# A nanobody against a phage tail assembly protein

The target, a phage tail assembly protein from Betaproteobacteria: MSPTLMSETSRTTQGDPMHLATIELGFPLKRGETEITTITLHKPNSGHLRGVNLRACMEMDADSTVTLVPRISDPKILPQEMIAIDPSDLLQMAAAIANFVLPPSLIAEAAKSVQSPTE

The starting nanobody: QVQLVESGGGSVQAGGSLRLSCAASGYTSSINGVGWFRQAPGKEREGVAALNIRFRVKYYADSVKGRFTVSLDNAKNTVYLQMNSLKPEDTALYYCAATLGFLFIPGTEESYDYWGQGTQVTVSA

The predicted pose of the binder on its target:
């Protein structure tokens, strides 16, 4: 499929993409007198992924997650604040990233195998 | 085998709220994710919300951000889609879908192994 002429200029009805992953932190991040209890991660683009190993992201690598989260989070989490993130919450962030970077072709091949009639 | 049954659809005025339910039965302990999809007349089916049950990550399409919330009731094996501030554009047949896969792409139909029959949501101006 190669609809390059129809590529993405403004069509949201072509399967509205799920660009947002919302995580409720088990251990809220303190920032002075305020507290972050929920974060939303945006699906990364190639600019966000600069210098980040995609295979490591798919494998839920902690260093890759610590590097990427500050670039894609809302509210914005600063790189120095990532050290205060509880490991259990970091795991949730890593899982969200892994799901974002998973190639569709890999899922499509698995789906064909599952749907095949038993022969 | 997993069976999914949606309920909670209906007609509502714009600005209103509805809560859809997706009740799962059968081999439910193997479900790793649930997605909500919708299909408006003459349009392709699109993902609107999803839940990674294992890691408790919730996914949303940009078009429903802040208005829709997905949640799970483990005791009832039921996933909910709370839809607030409904718009006529939300009118569609809504489906829930489940995946047994550890890896899945929340908004991609191919990620999901089981599908419900759908429940109609109609939002009038």
């Amino acid at each position: 499929m190669s609809p390059t002429l129809m590529s993405e200029t403004s069509r949201t009805t072509q399967g509205d993409p799920m660009h947002l992953a919302t995580i409720e932190l088990g251990f809220p991040l303190k920032r002075g007198e305020t507290e972050i209890t929920t974060i939303t991660l945006h699906k990364p683009n190639s600019g966000h992924l600069r210098g980040v190993n995609l295979r490591a992201c798919m494998e839920m690598d902690a260093d890759s997650t610590v590097t990427l989260v500050p670039r894609i989070s809302d509210p914005k989490i600063l790189p120095q604040e990532m050290i205060a993130i509880d490991p259990s919450d970091l795991l949730q962030m890593a899982a969200a990233i892994a799901n974002f970077v998973l190639p569709p072709s890999l899922i499509a091949e698995a789906a064909k195998s599952v749907q095949s009639p038993t022969e | 085998q997993v069976q999914l049954v949606e309920s909670g659809g209906g007609s509502v005025q714009a600005g209103g709220s509805l809560r859809l339910s997706c009740a799962a039965s059968g081999y439910t302990s193997s479900i790793n994710g649930v997605g909500w999809f919708r299909q408006a007349p003459g349009k392709e089916r699109e993902g609107v919300a999803a839940l990674n049950i294992r890691f408790r990550v919730k996914y949303y399409a940009d078009s429903v951000k802040g208005r829709f919330t997905v949640s799970l009731d483990n005791a009832k094996n039921t996933v909910y889609l709370q839809m607030n501030s409904l718009k006529p554009e939300d009118t569609a047949l809504y489906y829930c879908a489940a995946t047994l896969g550890f890896l899945f792409i929340p908004g991609t139909e191919e990620s999901y192994d089981y599908w419900g029959q759908g429940t109609q949501v109609t939002v009038s101006a």

Residues are numbered sequentially along each chain, not by an antibody scheme. All structures and binding effects here came from computation rather than measurement.

The site comprised a target strand (H19 to I23), the loop before it, and a largely helical stretch from L91 to A108. The binder's K58 and Y60 paired with that strand through backbone hydrogen bonds, CDR2 side chains reached both strand and helix, and CDR3 lay along the target from N99 to I107. Each mutant was made from, and compared with, the best design so far, called the template.

## The CDR3 edge

With T108G introduced, the predicted verdict for binding was essentially no change. Neither threonine nor glycine at this CDR3 position kept a steady contact with the target, and the template retained T108.

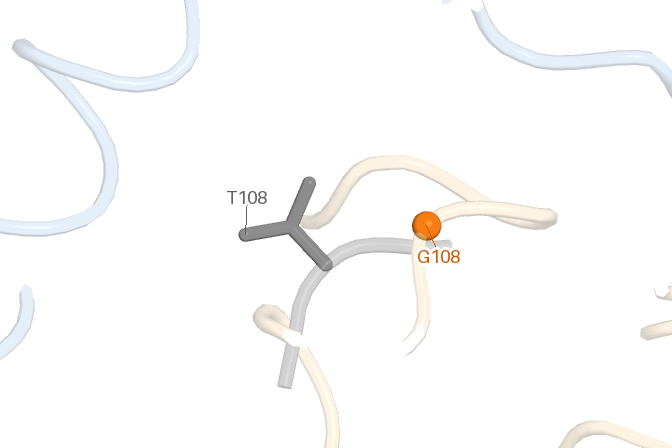
T108G, with no target residue near enough to draw; close-ups show the old side chain in gray, the new in orange and target residues in blue. Throughout, dashed lines are the polar contacts of just the one model drawn; the text counts only contacts that most of the models share.

S111K appeared to impair predicted binding severely. Serine had only grazed the target's I107, whereas lysine rested against both P104 and I107. Elsewhere, however, the binder's Y59 and I105 stopped packing against target N99 and L102, respectively, and its D62 lost a hydrogen bond to target H19. Accommodating the longer side chain may have disturbed the wider interface.

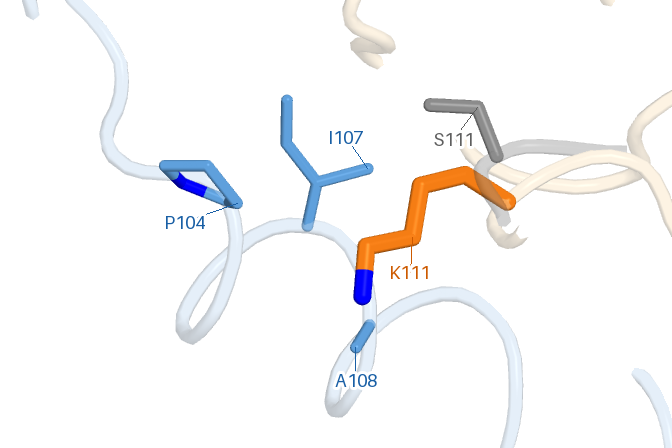
S111K beside target P104, I107 and A108, with the old binder laid onto the new pose.

## CDR2 between strand and helix

With Y59V introduced, the computed affinity fell. Tyrosine had spanned the site, touching the target's A21 on the strand and N99 and F100 on the helix, and hydrogen-bonding to N99. Valine reached only target M18 and A21. The binder's P106 also gained contact with M18, while its V57 lost A21. Valine was probably too short to connect strand and helix.

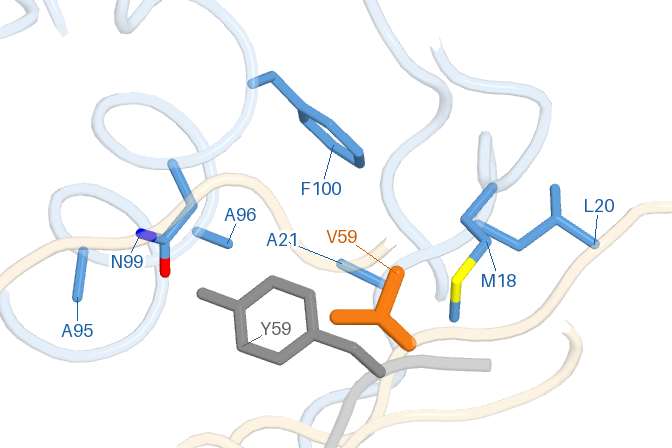
Y59V among target M18, A21, N99 and F100.

The V57H mutant was predicted to be far less able to bind. Valine had nestled against target A21 and I23 on the strand and Q92 on the helix. The mutant could not be placed reliably, so its contacts were unknown, but a larger, more polar ring plausibly suited this mostly nonpolar spot poorly.

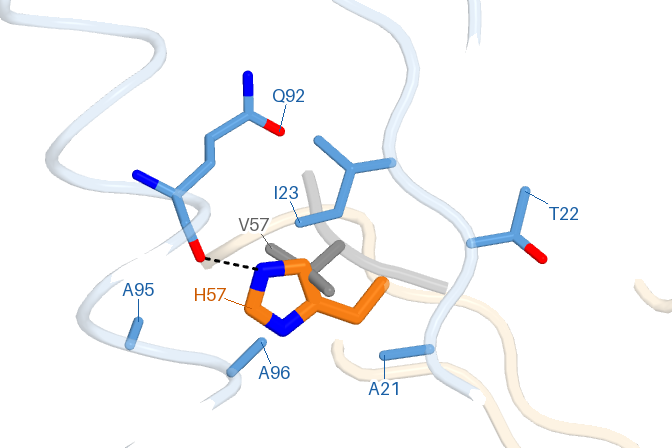
V57H near target A21, I23 and Q92.

For Y59A, the computed verdict was severe impairment. No dependable bound arrangement emerged. Alanine's methyl group presumably could replace neither tyrosine's packing against target F100 nor its hydrogen bond to target N99.

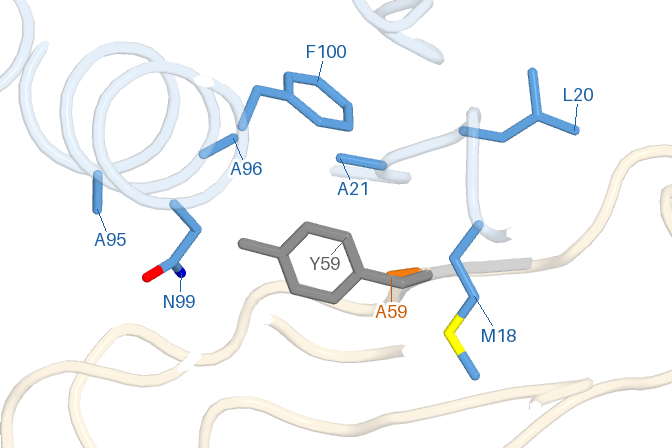
Y59A near target A21, N99 and F100.

Y59P appeared to weaken modelled binding greatly. Proline touched only target M18, giving up all of tyrosine's partners. The binder's Y60 picked up target T22, and its V57 lost target A21. Besides being short, proline restricts the backbone, which may have strained the segment paired with the target strand.

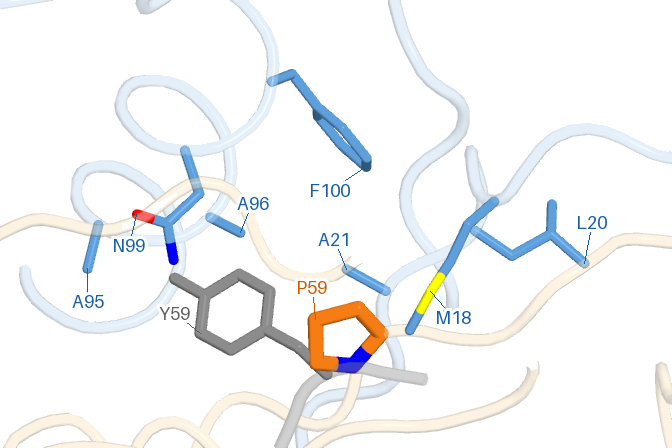
Y59P with target M18, A21, N99 and F100.

With Y59K in place, predicted affinity dropped steeply. The mutant had no trustworthy placement from which to read contacts. Lysine has length, but its flexible, charged chain was probably a poor substitute for an aromatic ring against target A21 and F100.

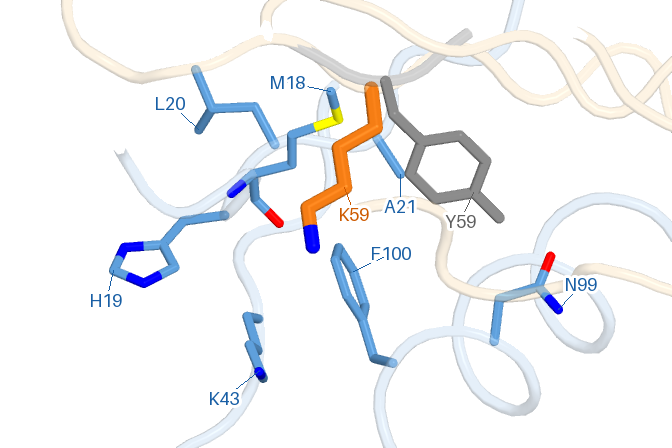
Y59K laid onto the earlier design's pose, near target A21, K43, N99 and F100.

The V57N mutant was expected to bind less well. Asparagine made a hydrogen bond to the backbone of target Q92 but lost valine's packing against A21, I23 and Q92. The polar bond apparently did not repay the loss of a nonpolar fit.

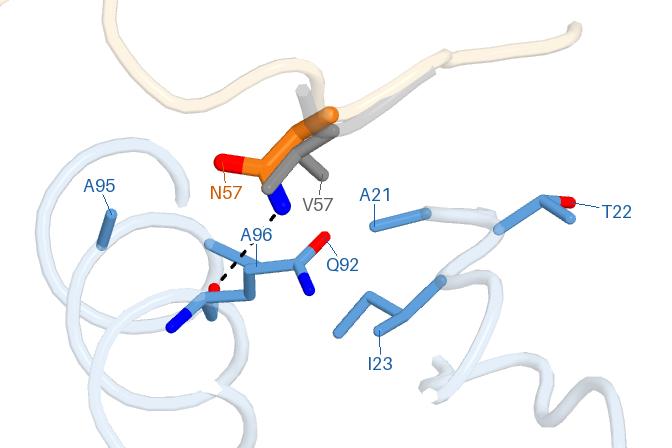
V57N beside target A21, I23 and Q92.

## Around the target's N99

The predicted verdict on F104L was impaired binding. This CDR3 residue hydrogen-bonded to target N99 through its backbone both before and after the swap, so its own contacts did not explain the result. Elsewhere, binder Y60, L103 and P106 gained contacts, while V57, D62 and I105 lost their links to target A21, H19 and L102, respectively, the second of these a hydrogen bond. The ring may have helped to shape the loop.

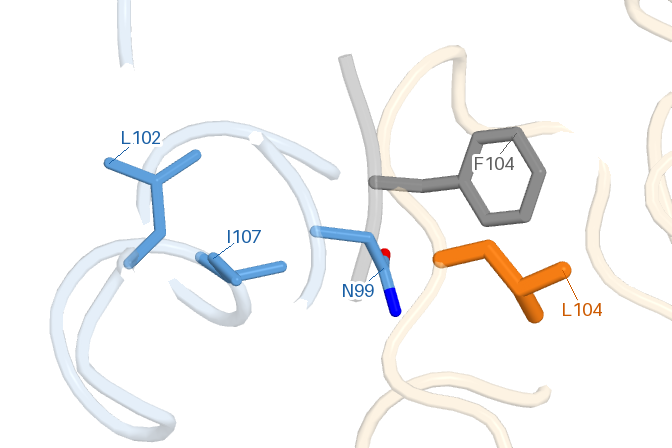
F104L with target N99, L102 and I107.

Y59N appeared to reduce computed binding sharply. Asparagine lay against target M18 and A21 and hydrogen-bonded to the backbone of L20, but tyrosine's contacts with target N99 and F100 were gone. As with valine and proline, contact on the strand side alone seemed insufficient. The template was still the starting design.

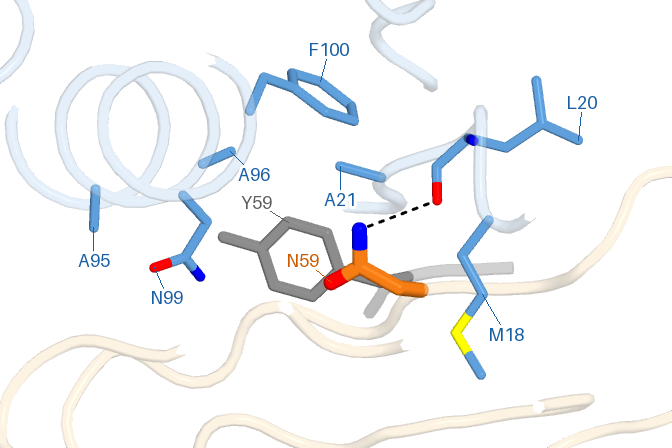
Y59N among target M18, L20, A21, N99 and F100.

## The target helix at I107 and A108

With E110M introduced, the predicted affinity rose. Glutamate in CDR3 had merely brushed target I107, whereas methionine settled against both I107 and A108. The binder's L103 also gained contact with target A98. A flexible, nonpolar side chain likely suited this hydrophobic helix surface better than a carboxylate, which is costly to pull out of water. This mutant became the template.

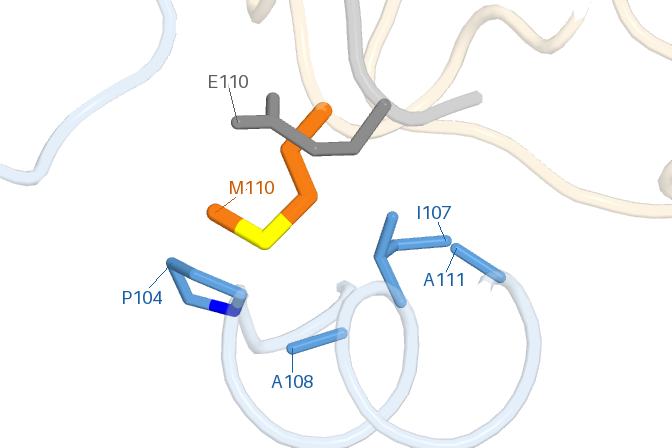
E110M beside target P104, I107, A108 and A111.

## The CDR2 contact patch and the base of CDR3

The V57Y mutant was predicted to be much less able to bind than the new template. There, valine touched target A21, I23, Q92 and A96; with tyrosine, no reliable complex was obtained. Taken with histidine and asparagine, this suggested a snug, nonpolar space that tolerated bulky rings even less than a small polar group.

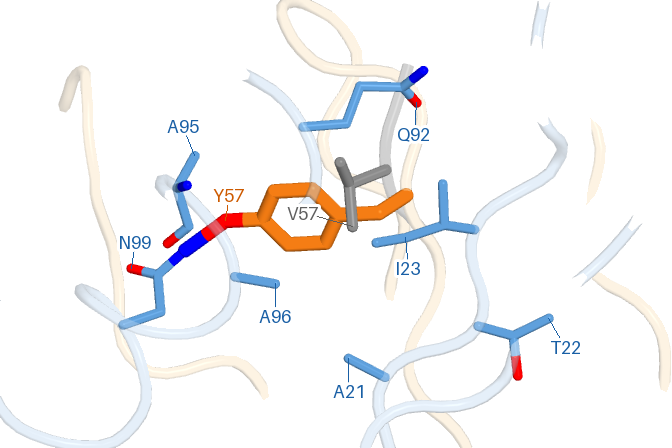
V57Y near target A21, I23, Q92 and A96.

For Y112F, the modelled verdict was weaker binding. Neither residue made steady contact with the target, yet the binder's A50 lost target M18, and its I105 and G107 both lost target D16. The missing hydroxyl may have supported the conformation of CDR3, although the contacts did not establish this. The template kept Y112.

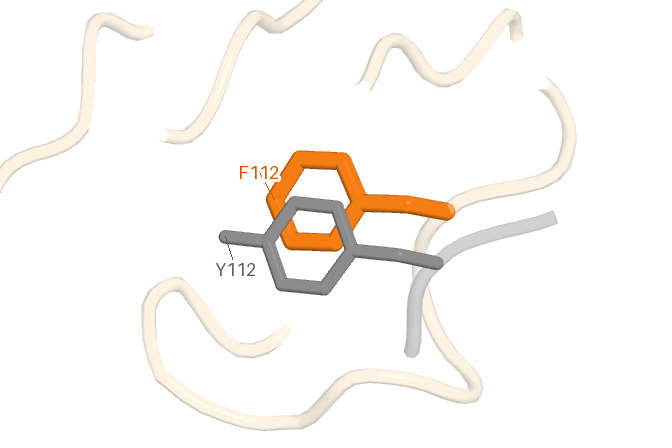
Y112F, with no target residue close enough to be drawn.

## The target surface from N99 to I107

I105R appeared to improve predicted binding. Isoleucine had lain against target D16, L102, P104 and I107. Arginine kept the packing with L102, P104 and I107 and added a hydrogen bond to the backbone of L102, while the binder's A61 gained contact with target P17. Arginine's hydrocarbon stem probably stood in for isoleucine while its tip supplied the new bond, apparently outweighing the nearby like charge of target K43. The swap joined E110M in the template.

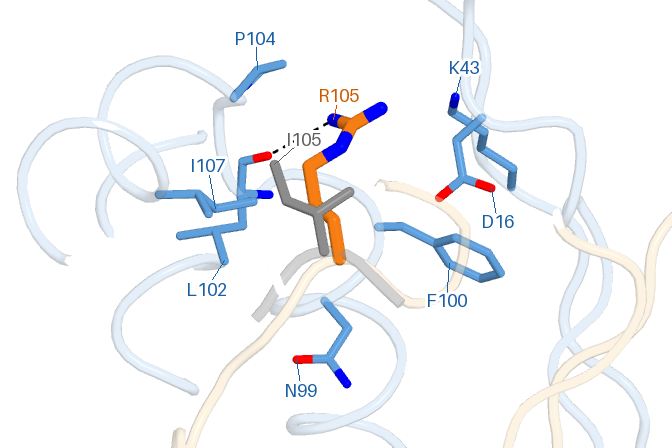
I105R among target D16, K43, L102, P104 and I107.

With N52D added, the computed affinity rose. This CDR2 asparagine had hydrogen-bonded to target N99 in the starting design but scarcely reached it in the current template. Aspartate restored the bond, perhaps because a carboxylate is a stronger acceptor for the amide of N99. This swap was carried forward too.

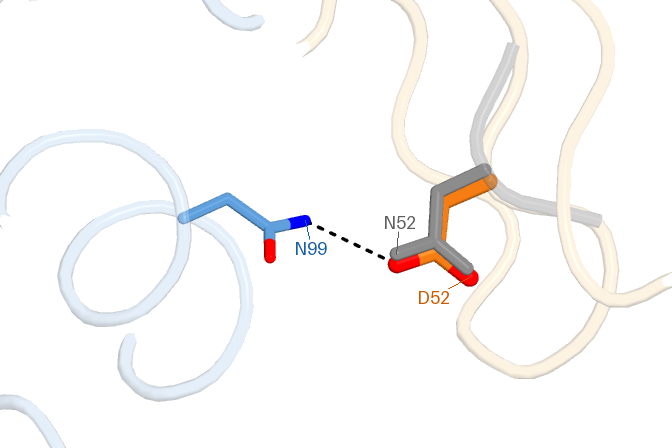
N52D beside target N99.

## The whole interface

The best design combined N52D, I105R and E110M, and was predicted to bind far better than the starting nanobody.

Its sequence: QVQLVESGGGSVQAGGSLRLSCAASGYTSSINGVGWFRQAPGKEREGVAALDIRFRVKYYADSVKGRFTVSLDNAKNTVYLQMNSLKPEDTALYYCAATLGFLFRPGTEMSYDYWGQGTQVTVSA

Its interface was modelled with confidence. In this complex, the binder's R105 formed a salt bridge with target D16 and hydrogen bonds to the backbones of target F100 and L102. Binder M110 rested on target A108, and the backbone pairing with the target strand persisted.

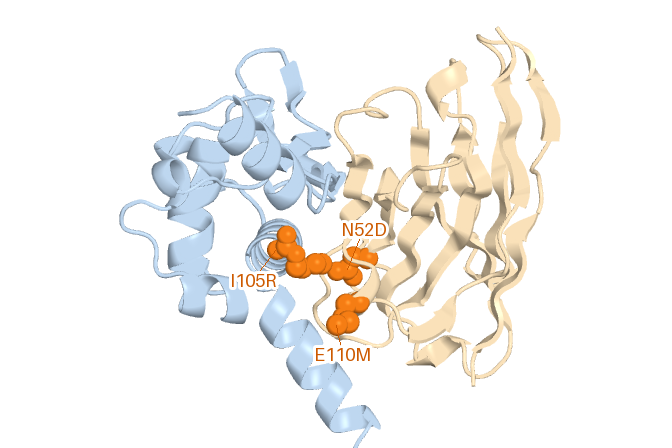
The final complex, with the target in pale blue, the binder in pale orange and the side chains that differ from the start as orange spheres.

For this target, the predictions favored a binder that paired with the strand at L20 and T22 while also reaching the neighboring helix. In the binder's CDR2, that meant a compact, nonpolar valine at 57, a tyrosine at 59 to span target A21, N99 and F100, and an aspartate at 52 to accept a hydrogen bond from N99. In CDR3, they favored arginine at 105, offering both packing and polar bonds, and a hydrophobic methionine at 110 against the target helix.

The predictions disfavored bulky or polar residues at binder position 57, every replacement tried at 59, and lysine at 111. They also favored keeping the binder's F104 and Y112, whose side chains seemed to matter even without steady target contacts of their own.